# Mutating a nanobody against bacterial acylphosphatase

The target, bacterial acylphosphatase: MKHLNIKIFGFVQGVNFRFFVEQKASELGIKGFVRNEPDGTVYVEAEAPDETLNKFVEFCKRGPTFAGVENTEIKESKFEHFSTFEIIG

The starting nanobody, numbered sequentially along its chain: EVQLVESGGGVVQPGGSLRLSCAASGFTISDYDMYWYRQAAGIERELIASISDYGIINYVKSVKGRFTISRDNSENTMYLQMNSLRAEDTGLYYCAKERDSSDRPPGGGIDAYLYWGQGTLVTVSS

Predicted structure:
């Protein structure tokens, strides 16, 4: 079990990105959250086994059809023990 | 009670302009991602423009440079200025609000994530 912090850059707000992420998290059994950030990015924290997180990261890098993902920043951090996956904000 | 009331639709010649309004009540428009969708006859609704809760604006390619989304927080109203209209812009135009997580029906598709207005008709014909 790992904890990833994922910051997603590009044309990513107002394109249903958070709903896309929440749907993929539910399909993969990932816990955490997703939110819009004031700087125009989408921010995700996700907890799952390594192989599951690798699949999830690939979905985040692609995004939904109308998004334009330009870059992602990924950082491993302390396991927080999330019990759900939530859209925040 | 949440309401979205679109207005400003009408009949216009190609090359013309229209301004659509989406008057919102029951919530503060700047707290949510807000969207304009359109639906041509026999086709599913398509996203055309959006403004996020942080004011980040996006357009699809087919309208970029011709349409301008904006909002007036003091009037709690979102706008779509449509210039250089074409016949393919004909359709029913909807504004939509991102639903609160407490307001979403379980297991739904895009309709579970968006609250829709009634729509306003735009017809572009010579």
């Amino acid at each position: 079990m790992k904890h990833l912090n994922i910051k997603i850059f590009g044309f990513v707000q107002g394109v249903n990105f958070r709903f896309f992420v929440e749907q993929k998290a539910s399909e993969l059994g990932i816990k955490g959250f997703v939110r819009n950030e004031p700087d125009g990015t989408v921010y995700v924290e996700a907890e799952a086994p390594d192989e599951t997180l690798n699949k999830f990261v690939e979905f985040c890098k692609r995004g939904p059809t109308f998004a334009g993902v330009e870059n992602t920043e990924i950082k491993e951090s302390k396991f927080e023990h999330f019990s759900t996956f939530e859209i925040i904000g | 009670e949440v309401q979205l009331v679109e207005s400003g639709g009408g009949v216009v010649q190609p090359g013309g302009s229209l301004r659509l309004s989406c008057a919102a009540s029951g919530f503060t428009i700047s707290d949510y991602d807000m969207y304009w969708y359109r639906q041509a006859a026999g086709i599913e609704r398509e996203l055309i423009a959006s403004i996020s809760d942080y004011g980040i604006i996006n357009y699809v390619k087919s309208v970029k440079g011709r349409f301008t989304i904006s909002r007036d927080n003091s009037e709690n109203t979102m706008y779509l200025q449509m210039n250089s209209l074409r016949a393919e812009d004909t359709g029913l135009y909807y504004c939509a609000k991102e639903r609160d997580s407490s307001d979403r029906p379980p297991g739904g598709g895009i309709d579970a994530y968006l609250y829709w207005g009634q729509g306003t008709l735009v017809t572009v014909s010579s």

Every structure and binding outcome here is a computational prediction, and none comes from an experiment.

## Y113M

Relative to the starting design, our baseline, would Y113M be expected to raise or lower binding?

Result: Lower it, most likely. In the binder's CDR3 loop, Y113 rests against target F19 and I87 and hydrogen-bonds to E22. Methionine keeps only the F19 contact, and binder N58 and V60 lose packing too. A new salt bridge from binder R104 to target E22 apparently cannot compensate.

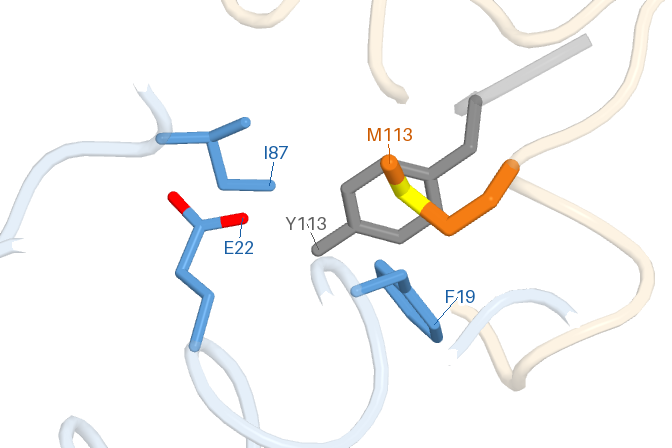
Y113M beside target F19, E22 and I87, with the old side chain gray, the new one orange and target residues blue. Throughout, dashed lines are the polar contacts of just the one model drawn; the text goes by what most predictions agree on, which may be fewer bonds.

## D33S

Is complex formation favoured or disfavoured by D33S?

Result: Neither, by prediction. D33, in CDR1, forms a salt bridge with target R18 and hydrogen-bonds to N36 and the G14 backbone. Serine offers just a hydrogen bond to R18, and binder Y35 lets go of target N16. The contacts do not explain why this costs so little. The baseline keeps D33.

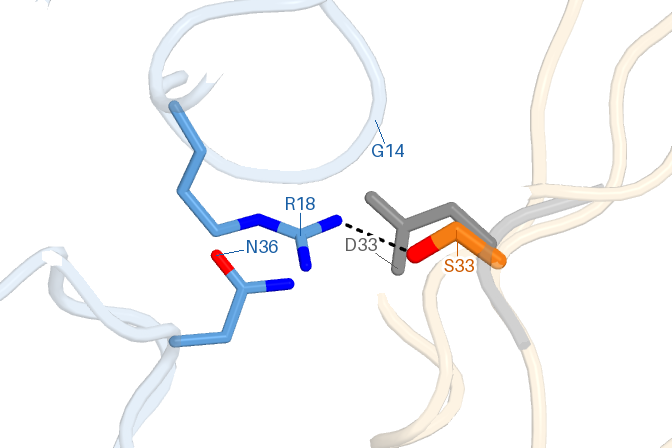
D33S with target G14, R18 and N36.

## E98D

Does E98D reduce the binder's affinity?

Result: No, predicted affinity seems steady. The shorter acid at this CDR3 position still pairs with target R18, which suggests that charge matters more than reach. E98 stays.

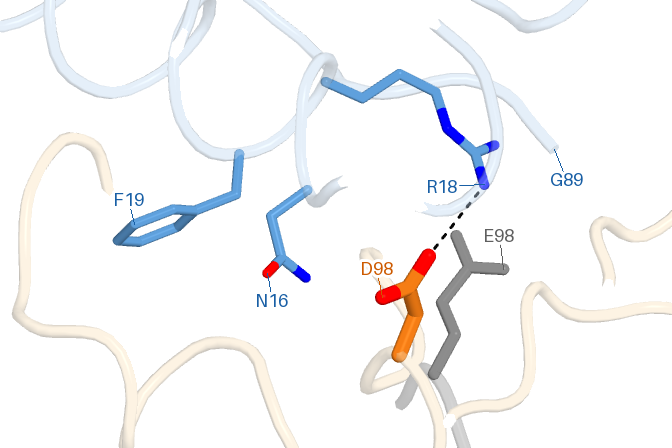
E98D with target N16, R18 and F19.

## I110M

Does I110M make this a weaker binder?

Result: No, modelled binding is about the same. I110, in CDR3, only grazes target N16, and methionine finds no lasting contact, so little seems to be at stake. The mutation is not kept.

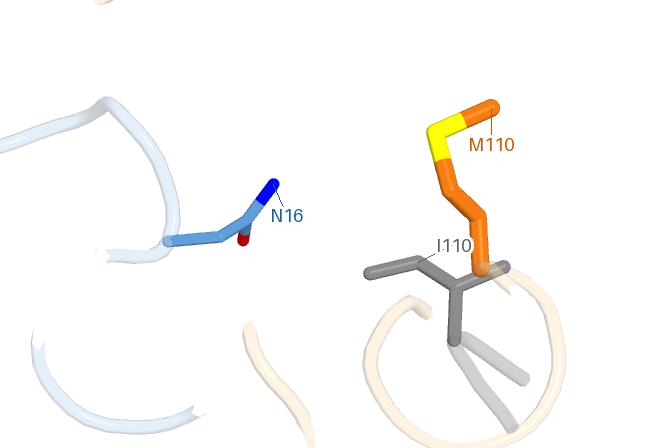
I110M with target N16.

## S50L

How should the S50L mutant rank against the baseline?

Result: Far below it in predicted binding. S50, in CDR2, sits against target G14 and hydrogen-bonds to its backbone. Leucine has no hydroxyl and probably needs too much room, though the mutant yields no reliable structure in which to check this.

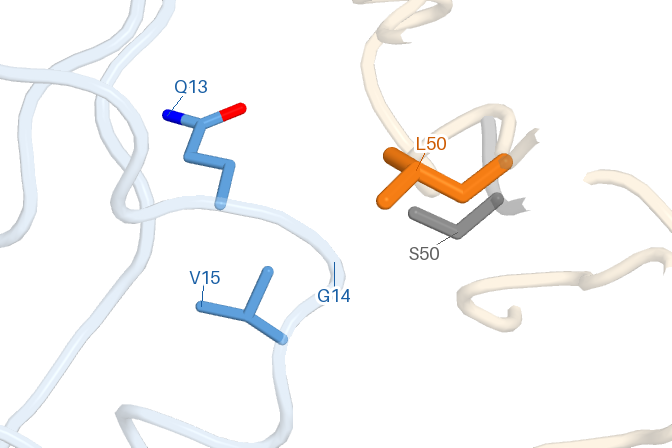
S50L with target Q13, G14 and V15.

## S50T

Would S50T be expected to raise or lower binding?

Result: Lower it, most likely. Threonine retains a hydroxyl that could bond to target G14, but adds a methyl group. Even that much bulk may crowd the site, although the mutant's placement on the target is uncertain.

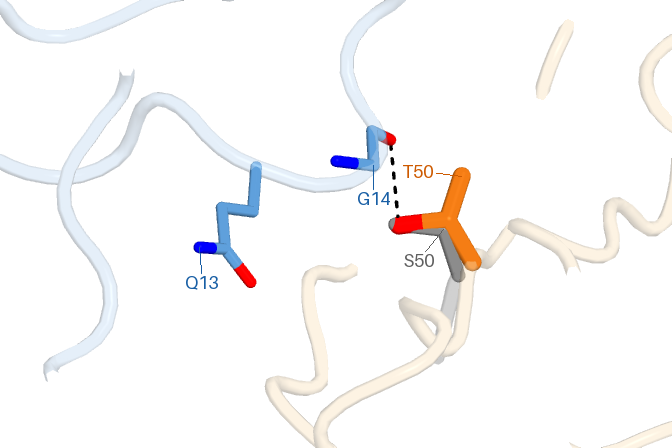
S50T with target Q13 and G14.

## Y35R

Does Y35R favour or disfavour complex formation?

Result: It is predicted to disfavour it. Y35, in CDR1, lies against target G14 and N16 and hydrogen-bonds to N16. Arginine keeps a bond to N16 but loses the packing and brings a positive charge close to target R18. Repulsion is a likely cause.

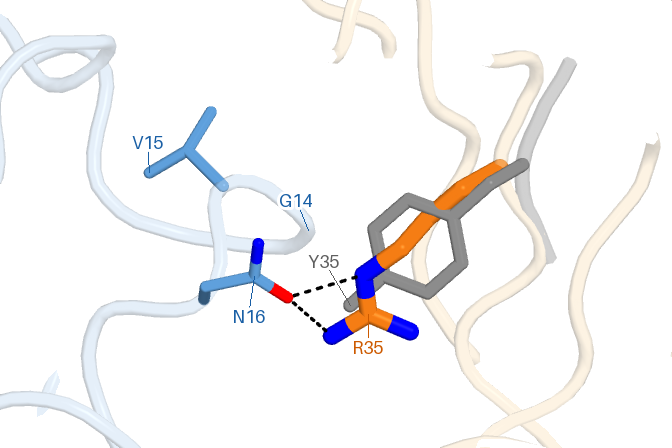
Y35R with target G14, V15 and N16.

## L114N

Does L114N reduce affinity for the target?

Result: No, predicted affinity seems to increase greatly. Leucine at this CDR3 position hardly reaches target N16, whereas asparagine hydrogen-bonds to it. Amides suit each other because each can both donate and accept.

The surroundings shift as well. Binder Y35 trades its packing on target N16 for a bond to that residue's backbone, binder Y37 leaves N16 for target F66, and binder D33 settles against target G14. The gain may reflect both the new bond and this rearrangement. L114N joins the baseline.

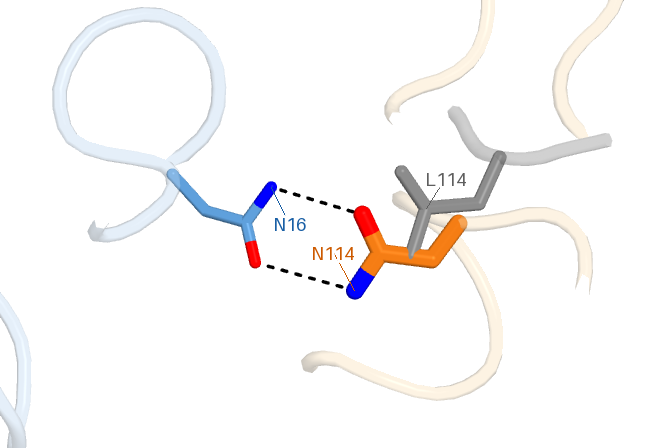
L114N with target N16.

## D53H

Does D53H make the new baseline a weaker binder?

Result: Yes, weaker by prediction. D53, in CDR2, now forms a salt bridge with target R18 as well as a hydrogen bond to N36. Histidine holds N36 but gives up the bridge, and binder D33 and Y35 lose hydrogen bonding too. The missing negative charge plausibly accounts for the drop.

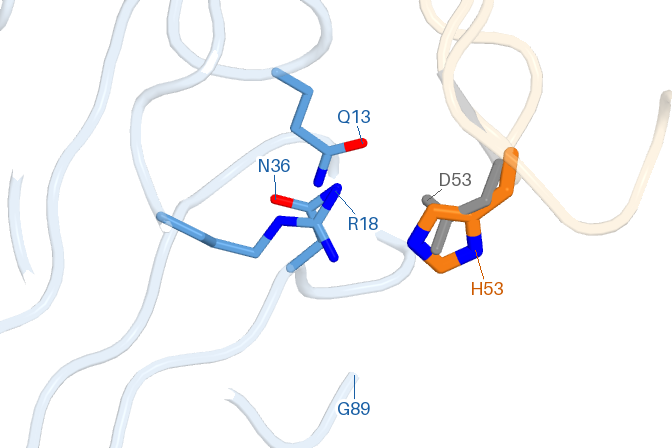
D53H with target Q13, R18 and N36.

## S101Q

Where should the S101Q mutant rank against the baseline?

Result: Above it in computed binding. S101, in CDR3, touches target F19 and I87. Glutamine lies along target E86 and I87 and hydrogen-bonds to the backbone of F85 and I87. Its extra length seems to bring an amide within reach of this strand. S101Q is carried forward with L114N.

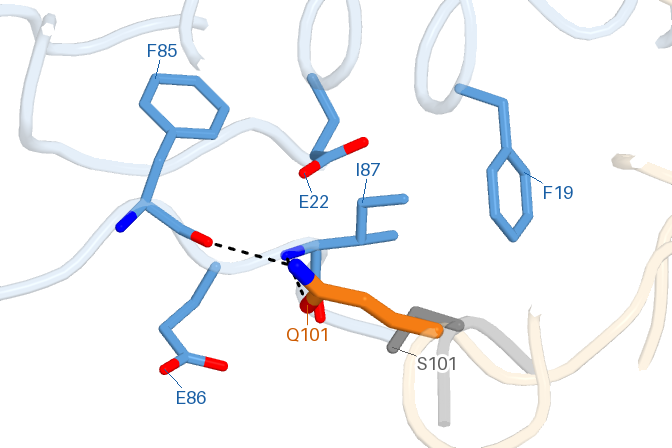
S101Q with target F19, F85, E86 and I87.

## Y113R

Should we expect Y113R to raise or lower binding?

Result: Lower it sharply, most likely. In this baseline, Y113 leans on target N16 and F19 and hydrogen-bonds to Q23. Arginine still touches N16 and F19 but loses the bond. A flexible, charged chain is probably a poor substitute for a flat ring beside the target's helix.

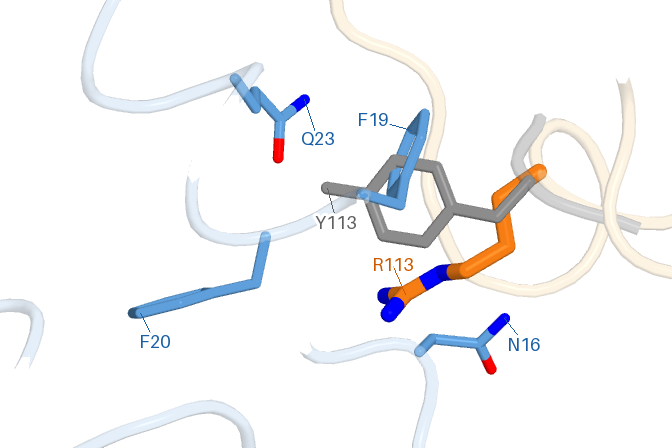
Y113R with target N16, F19, F20 and Q23.

## S50N

Is complex formation favoured or disfavoured by S50N?

Result: Strongly disfavoured, as modelled. Asparagine reproduces serine's contacts with target G14, yet binder Y35 loses its bond to the target's N16 backbone and binder I56 comes away from target Q13. As with leucine and threonine, size may be the trouble: a larger residue can keep its own contacts while disturbing its neighbours.

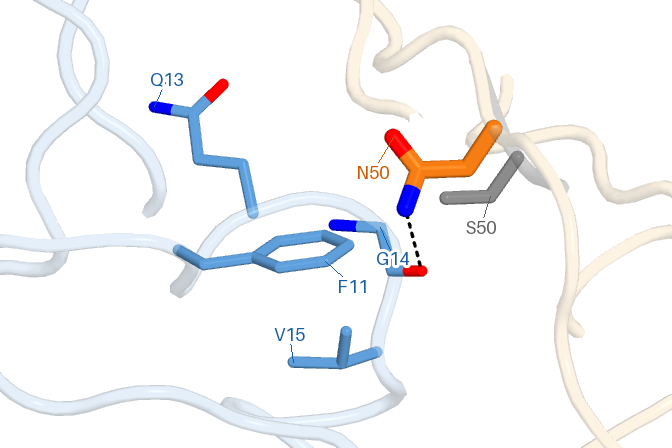
S50N with target F11, Q13, G14 and V15.

## G107R

Does G107R reduce the binder's affinity?

Result: Yes, predicted affinity seems to fall steeply. G107, in CDR3, merely brushes target Q23, and arginine makes no stable contact, so the contacts offer no explanation. Glycine may permit a loop shape that arginine resists.

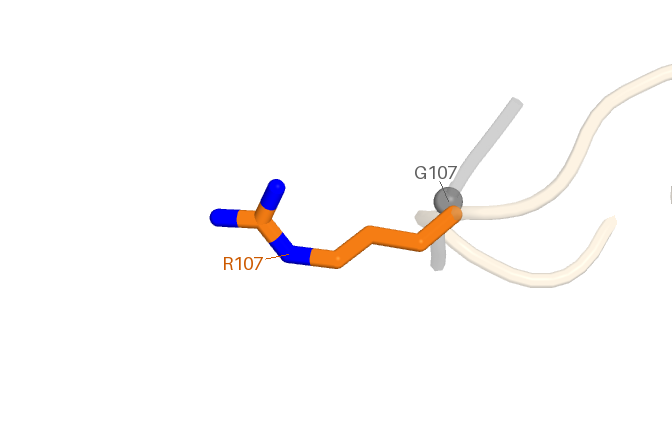
G107R, with no target residue near enough to draw.

## D53S

Does D53S weaken binding?

Result: Yes, computed binding is much weaker. Serine loses hold of both target R18 and N36, and new contacts from binder Y37 and L47 do not appear to make up for it. Histidine, which keeps N36, does less harm, suggesting that both the charge and the hydrogen bond count.

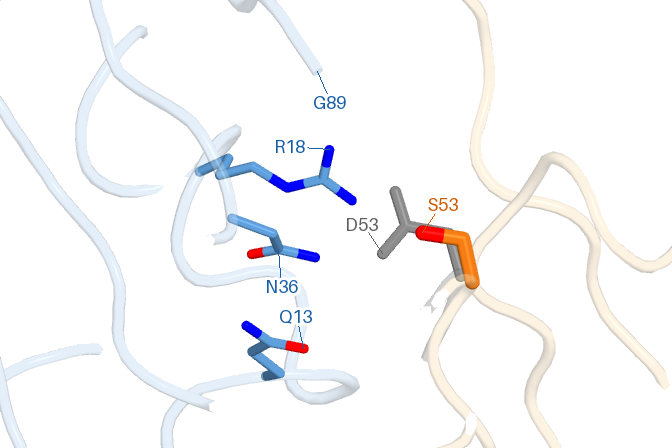
D53S with target Q13, R18 and N36.

## Y113E

How should the Y113E mutant rank against the baseline?

Result: Far below it in predicted binding. Glutamate touches target F19 but loses N16 and Q23, and binder Q101 slips off target E86. With either charge faring badly here, the missing ring is the likelier common cause.

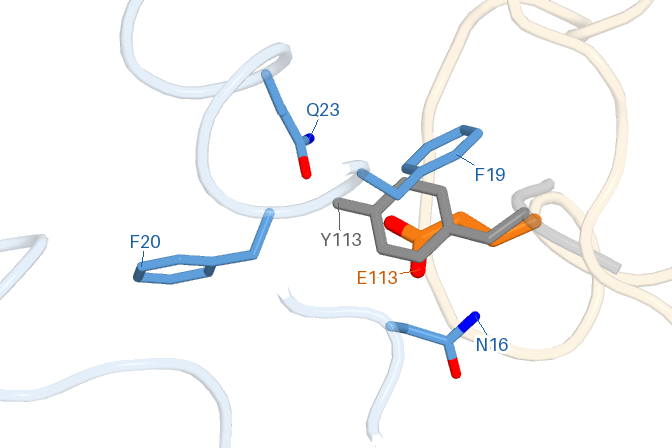
Y113E with target N16, F19, F20 and Q23.

## Y35G

Would Y35G be expected to raise or lower binding?

Result: Raise it, most likely. Glycine gives up tyrosine's packing on target G14 and its hydrogen bonding to N16. Elsewhere, however, binder E46 and I110 come to rest on target F66, and binder R99 on target F19. Removing bulk may let the surfaces settle together differently, which the large, charged arginine would not allow. Y35G joins the baseline.

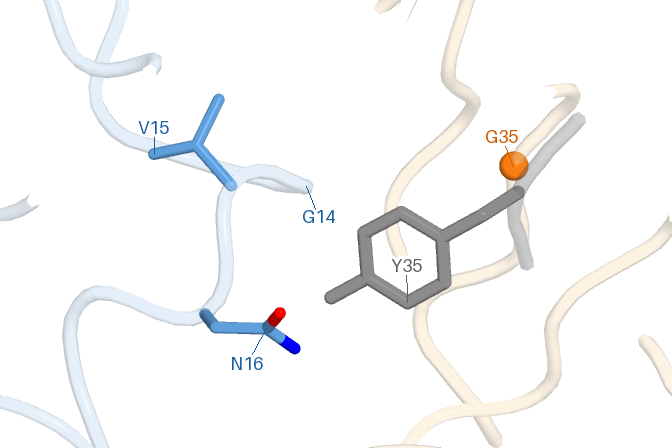
Y35G with target G14, V15 and N16.

## Y113T

Is complex formation favoured or disfavoured by Y113T?

Result: Disfavoured, by prediction. Y113 now spreads across target N16, F19 and F20. Threonine hydrogen-bonds to N16 and touches F19 but misses F20, while binder R99, Q101 and R104 also lose contacts. Again, the broad ring seems hard to replace, and Y113 stays.

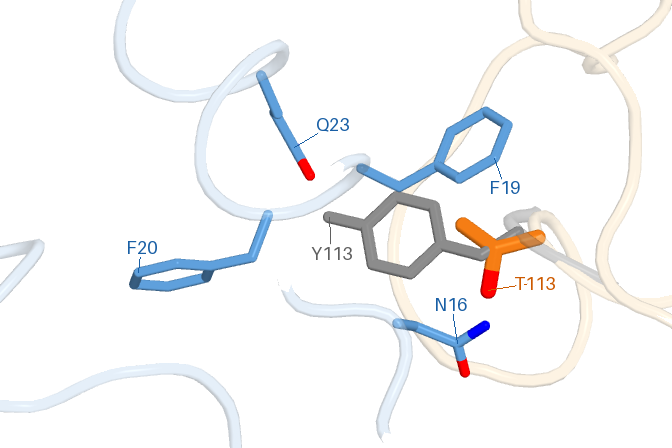
Y113T with target N16, F19, F20 and Q23.

## The final design and the target's preferences

The best design carries Y35G, S101Q and L114N, and is predicted to bind far better than the start.

Its sequence: EVQLVESGGGVVQPGGSLRLSCAASGFTISDYDMGWYRQAAGIERELIASISDYGIINYVKSVKGRFTISRDNSENTMYLQMNSLRAEDTGLYYCAKERDQSDRPPGGGIDAYNYWGQGTLVTVSS

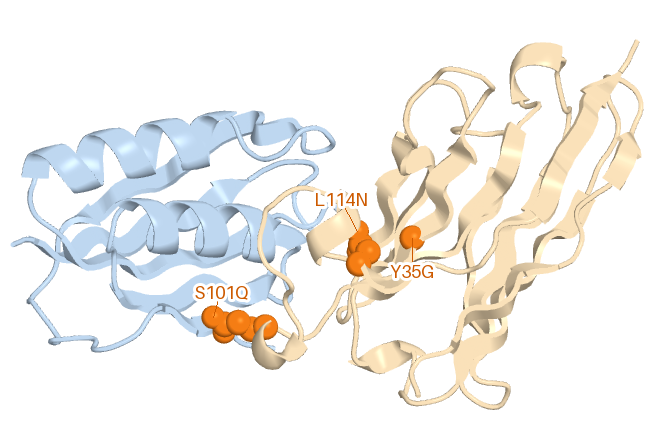
The final complex, with the target pale blue, the binder pale orange and the side chains that differ from the start as orange spheres.

The predictions favour acidic side chains around target R18, especially binder D53, which also bonds to target N36. Binder position 98 accepts either acid, and position 33 tolerates serine. Against target G14, they favour a small serine at binder position 50, and against target F19 and F20, an aromatic tyrosine at 113.

They also reward well-placed amides: binder N114 for target N16, and binder Q101 for the backbone of target F85 and I87. With those in place, glycine is preferred to tyrosine at binder position 35.

In the binder, the predictions argue against enlarging S50, removing the charge of D53, replacing the ring of Y113, or putting arginine at 35 or 107.